Student: A leucine on a loop of our target, a bacterial AAA family ATPase, sits ringed by nanobody side chains.

The target sequence is: MTTSKNLVVGLVGVCTSGKTTLGTRLKAQGYHVRHIAQEHSFVKDMWQRIAKPDMLIFLDVSYEVSKQRRSMDWTQADYNEQQRRLMHAREHADLHIQTDLLNAEEVEAQALAFLKKAGSETE

The starting nanobody is: QLQLVESGGGLVQAGGSLRLSCTASGSVRRMGWFRQGPGKEREFVAYIKWSDGTTYYADSVKGRFTISRDNAKNTLYLQMNSLKSEDTAVYYCAAPAPEPKGFLVWGKGTRVTVSS

What holds them together?

Tutor: All structures and binding outcomes here come from computation, not measurement. Numbering runs sequentially along each chain, without an antibody scheme. That leucine is target L101, contacted by binder R30, F34, Y47, P96 and L104. Helices flank it, one carrying target E64 and Q68, the other target E106 and Q110. Each round mutates the reference, the best nanobody so far.

Student: Round 1 is R29I/R30N/K101S. Both arginines form salt bridges with target E106, and K101 grazes that helix. What happens?

Tutor: Predicted binding is reduced. N30 hydrogen-bonds to target E106 and the L101 backbone, but both salt bridges disappear and the pose shifts. Neutral side chains probably serve that glutamate less well.

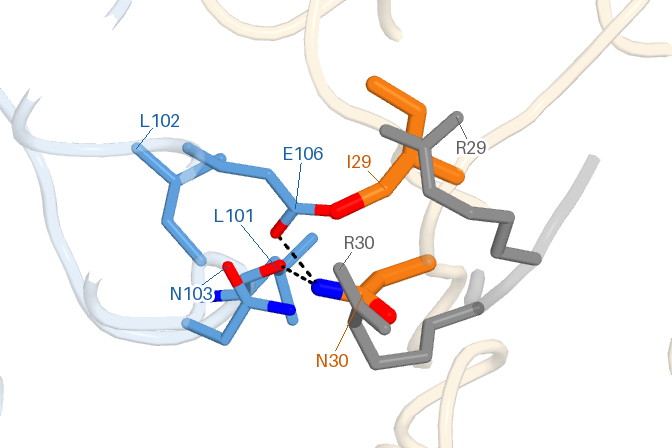
R29I/R30N beside target L101, L102, N103 and E106, with old side chains gray, new ones orange and target residues blue. Dashes in these pictures mark polar contacts in a single prediction; the text follows the consensus of the predictions, so the two can differ.

Student: Round 2, G32R/A95Q/G102I? G32 and A95 brush target L101, while G102 skims target L102, E106 and Q110.

Tutor: It is predicted to bind far worse, and no reliable pose emerges. All three mutations add bulk, so crowding is plausible.

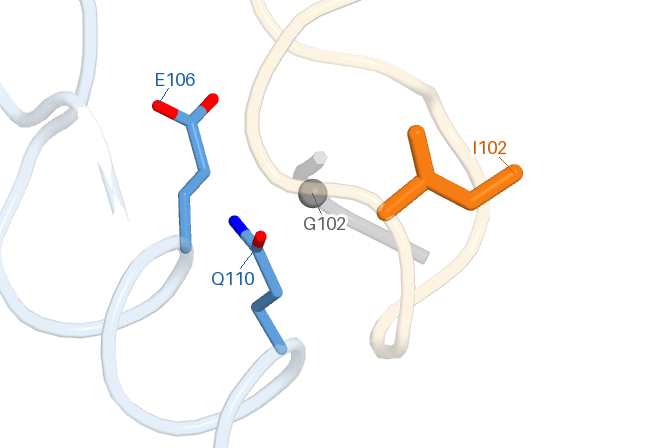
G102I overlaid on the reference pose, with target E106 and Q110.

Student: Round 3, P96Y/G102Q, changes that glycine and a proline resting against target L101 and L102.

Tutor: Expect a much weaker binder. The complex cannot be modelled convincingly, perhaps because tyrosine overfills the proline's space.

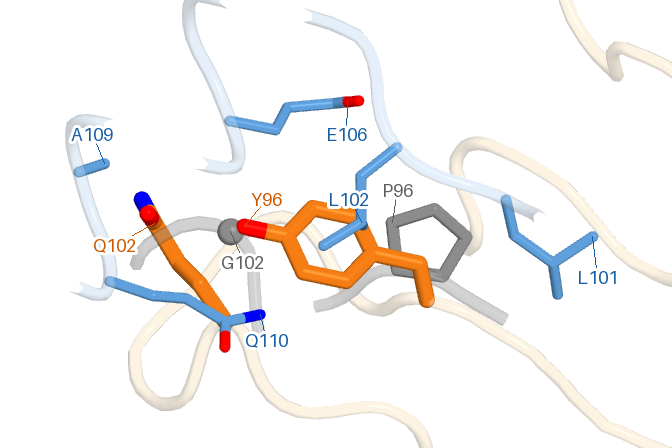
P96Y/G102Q with target L101, L102, E106, A109 and Q110.

Student: In round 4, R29S/Y56Q/G102L, the glycine changes alongside a salt-bridging arginine and a tyrosine lying against target E64 and Q68.

Tutor: Predicted binding falls sharply. The nanobody's placement is uncertain, and blame cannot be divided among the three.

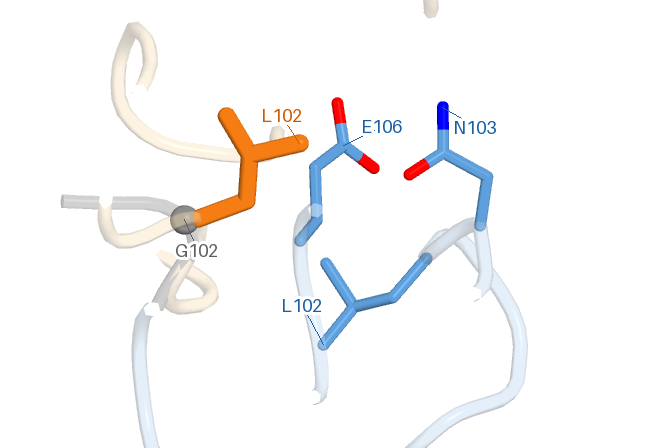
G102L overlaid on the reference pose, with target L102, N103 and E106.

Student: What about round 5, G102Q/L104F? Binder L104 nestles against target Q98, L101 and L102.

Tutor: It underperforms badly in silico, again without a trustworthy pose. Replacing G102 is the common thread, though it has always had company.

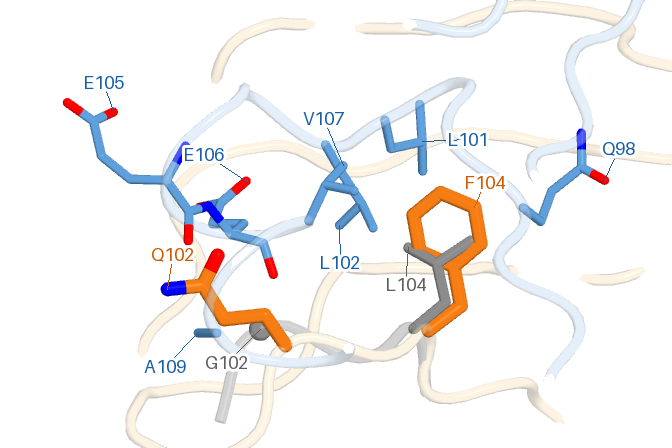
G102Q/L104F overlaid on the reference pose, with target Q98, L101, L102, E105, E106, V107 and A109.

Student: Round 6 changes that lightly touching glycine alone: G102S.

Tutor: Predicted binding is essentially unchanged, so the start remains the reference. Serine settles against target E106. Apparently a small side chain fits here.

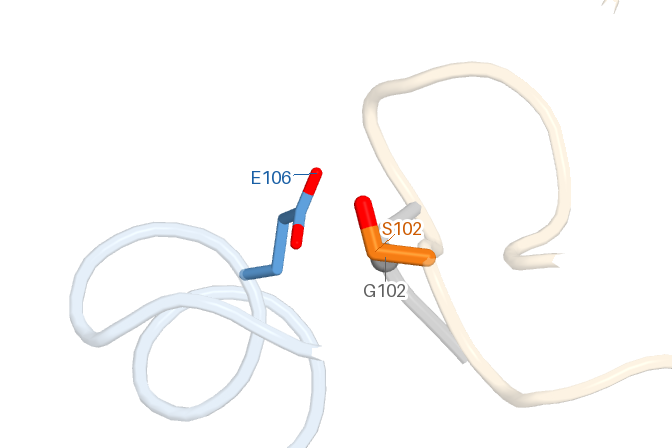
G102S beside target E106.

Student: Round 7 is E99N, at a binder position with no stable target contact.

Tutor: It is predicted to bind better and becomes the reference. N99 makes no stable contact either, so contacts don't explain this. Removing negative charge may ease repulsion from the site's acidic residues.

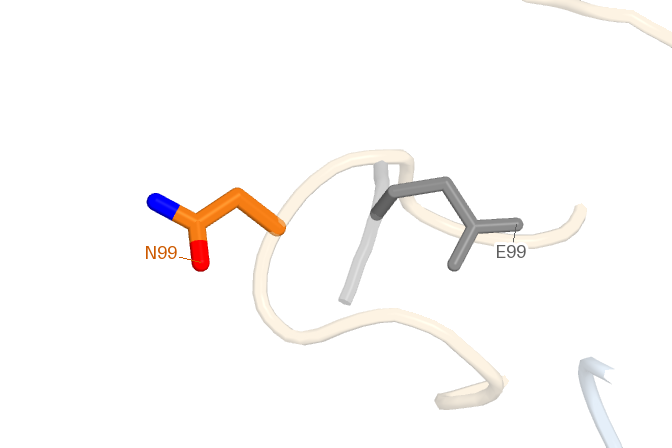
E99N, with the earlier binder overlaid on the new pose.

Student: Round 8 is R30K/F103L. R30 bonds to target E106 and the L101 backbone, while F103 only grazes target Q110 in this reference.

Tutor: Predicted binding is greatly improved, and both mutations carry forward. K30 simply leans on target L101, while binder R29 takes over the backbone hydrogen bond. Binder P96 reaches target E106, and K101 replaces G102 in making a backbone hydrogen bond to target Q110. This rearrangement may explain the gain, but neither mutation is isolated.

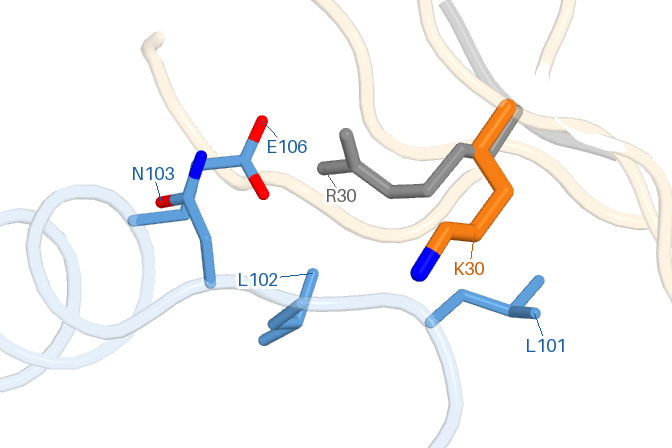
R30K with target L101, L102, N103 and E106.

Student: Round 9, K30W/P96L, replaces the lysine on target L101 and the proline on target L102 and E106.

Tutor: This is expected to be a far weaker binder. No dependable pose results; two bulkier residues may crowd the target loop.

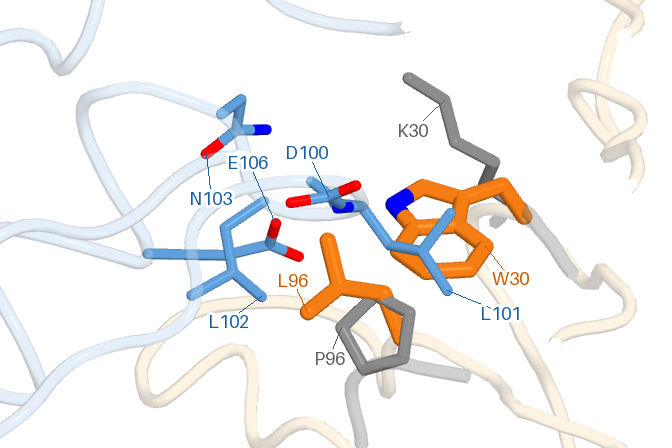
K30W/P96L overlaid on the reference pose, with target D100, L101, L102, N103 and E106.

Student: Round 10 is Y47L/A94V/G102N. Y47 hydrogen-bonds to target Q68 and touches target L101, which A94 just brushes.

Tutor: It is predicted to bind much worse, with its position unresolved. Losing the tyrosine's bond could matter, as could enlarging either small residue.

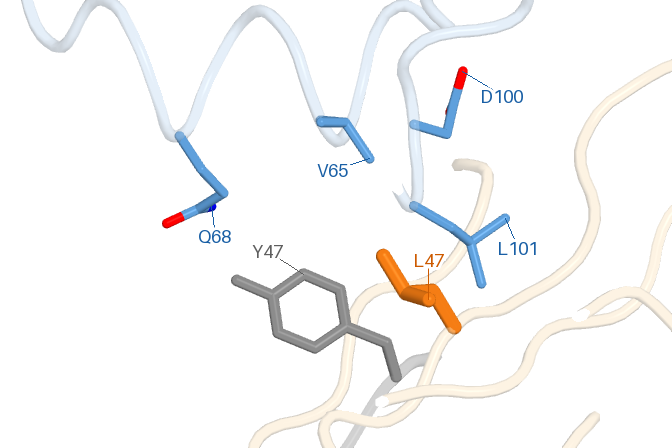
Y47L with target V65, Q68, D100 and L101.

Student: Round 11, K30R/K101L/L103Y, restores the arginine. Binder K101 now lies along target E105, E106 and A109, forming a salt bridge with E105, and L103 skims target Q110.

Tutor: It underperforms heavily in silico. R30 regains its old bonds, but R29 loses its hydrogen bond to target L101. The new leucine and tyrosine hardly reach the helix. Those losses seem to outweigh the restored salt bridge.

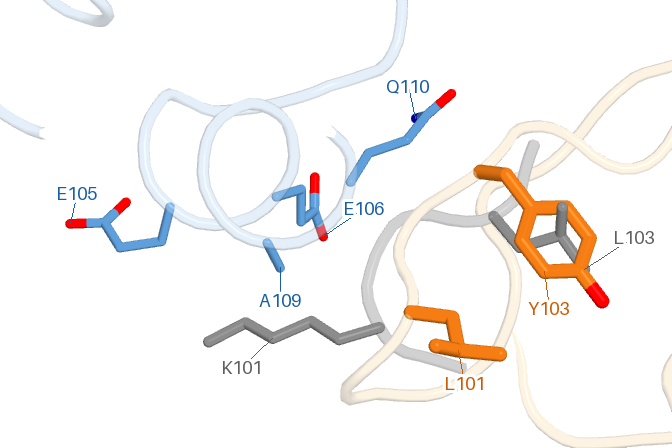
K101L/L103Y with target E105, E106, A109 and Q110.

Student: And round 12, K30M/A94L/G102N? That alters two neighbors of target L101, plus the glycine.

Tutor: Predicted binding is greatly reduced. Without a credible pose, crowding at binder 94 or 102 is only a guess.

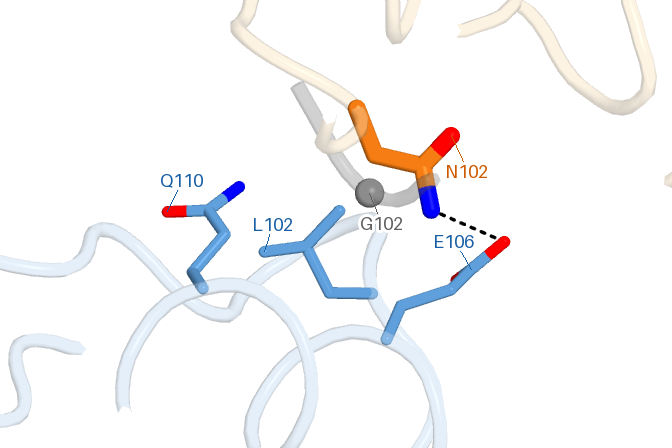
G102N with target L102, E106 and Q110.

Student: Round 13 is K30I/T54S/K101I. The lysines touch target L101 and the E106 helix, respectively, and T54 has no lasting contact.

Tutor: It outperforms in silico and becomes the reference. I30 rests on target L101, and S54 stays clear. I101 loses the salt bridge but covers target E106 and A109, keeping the backbone bond to target Q110. Compact, branched hydrophobic side chains may suit these surfaces, though no single mutation earns the credit.

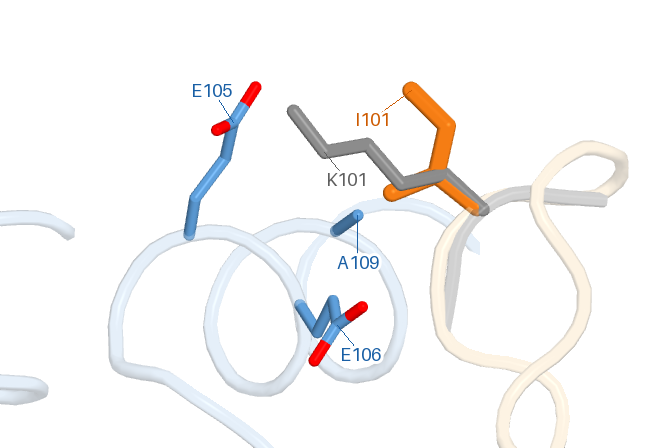
K101I with target E105, E106 and A109.

Student: Round 14 brings R29S/L104Q. R29 engages target L101, N103 and E106, and L104 sits against target L101.

Tutor: A much weaker binder is expected. S29 scarcely reaches target E106, and binder I101 loses its backbone bond. Q104 still touches target L101, but is polar against a greasy partner. Both mutations plausibly hurt.

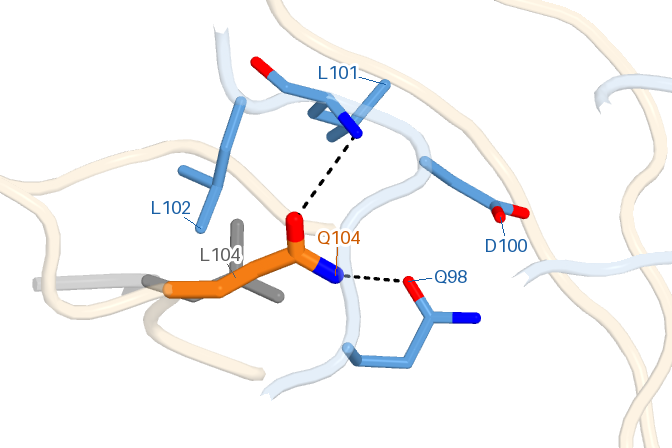
L104Q with target Q98, D100, L101 and L102.

Student: Round 15 is Y56L/G102H, changing the glycine and the tyrosine that hydrogen-bonds to the target E64 backbone.

Tutor: It is predicted to bind worse. L56 touches target E64, V65 and Q68 without that bond, and binder Y47 loses its bond to target Q68. H102 makes no stable contact, and binder I101 loses its helix packing. A large residue at 102 can thus leave a pose standing, but both flanks seem loosened.

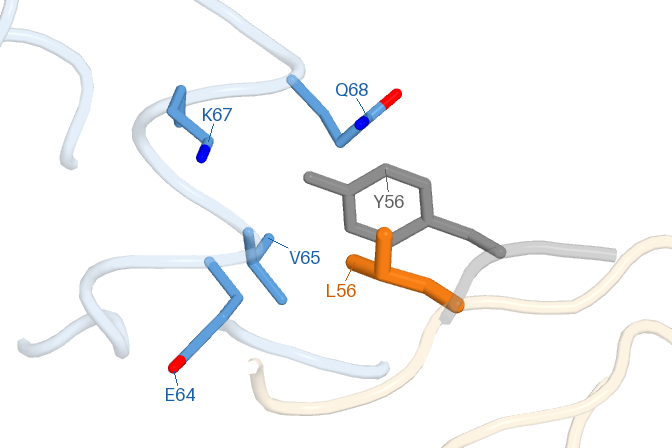
Y56L with target E64, V65, K67 and Q68.

Student: Round 16, L103I/L104F? These leucines graze target Q110 and rest on target L101, respectively.

Tutor: Predicted binding is reduced. I103 still only grazes, while F104 adds target Q98 to its contacts. The contacts give no clear reason for the drop.

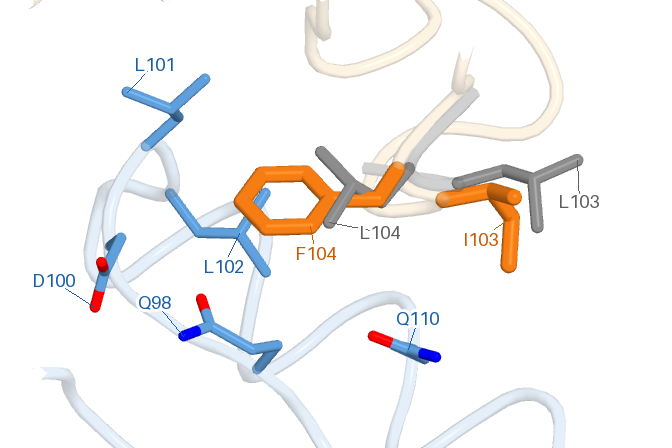
L103I/L104F with target Q98, D100, L101, L102 and Q110.

Student: Round 17 is P96V alone, at the proline against target L102 and E106.

Tutor: It performs about equally in silico, so the reference stays. Valine touches target L101 and L102, while binder L104 loses its packing on target L101. Being close to proline in size probably lets it fit.

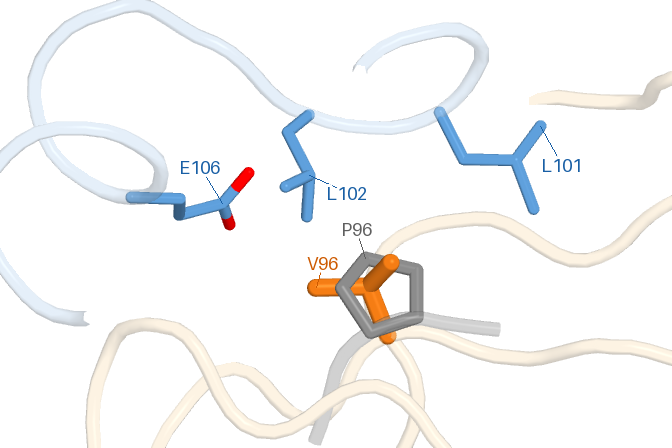
P96V with target L101, L102 and E106.

Student: Round 18, Y56L/P96R, changes that proline and the tyrosine on target E64 and Q68.

Tutor: It is predicted to bind far worse, with no reliable pose. Y56L retained a pose in round 15, which casts suspicion on the long, charged arginine beside the target's leucines.

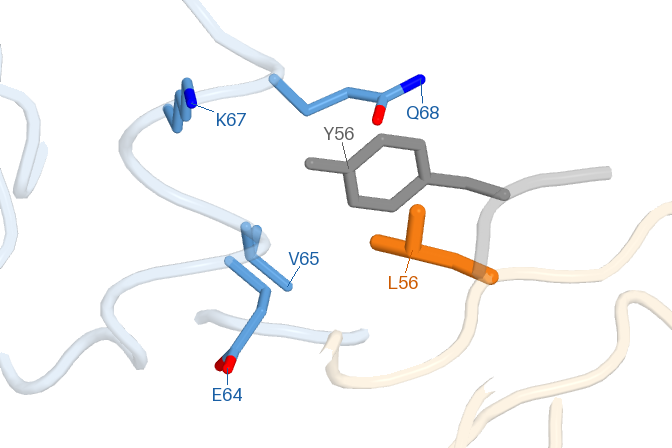
Y56L beside target E64, V65, K67 and Q68.

Student: Which design comes out best overall?

Tutor: The round 13 design, carrying R30I/T54S/E99N/K101I/F103L. It is predicted to bind far better than the start, with a confidently modelled interface.

Its sequence is: QLQLVESGGGLVQAGGSLRLSCTASGSVRIMGWFRQGPGKEREFVAYIKWSDGSTYYADSVKGRFTISRDNAKNTLYLQMNSLKSEDTAVYYCAAPAPNPIGLLVWGKGTRVTVSS

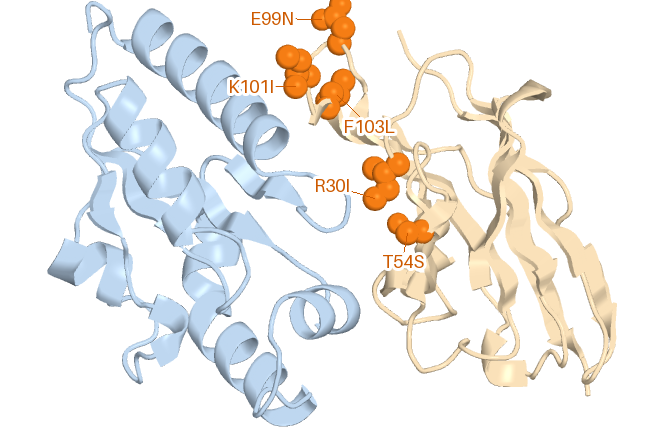
The final complex, with the target pale blue, the binder pale orange and side chains that differ from the start as orange spheres.

Student: So what does this target want from a binder?

Tutor: The predictions favor hydrophobic cover for target L101 and L102, supplied by binder I30, F34, Y47, P96 and L104, with R29 bonding to target E106 and the L101 backbone. On one flank, they favor tyrosines at binder 47 and 56, which both pack and hydrogen-bond around target Q68 and E64. Binder F44, A58 and D59 also touch that helix, but are untested. On the other flank, binder I101 lies against target E106 and A109, and neutral asparagine is preferred over glutamate at binder 99.

Keep binder 96 compact, as proline or valine, and 102 small, as glycine or serine. Avoid bulk at those positions, losing R29 or either tyrosine, and replacing L104, bearing in mind that these warnings all rest on combined mutations.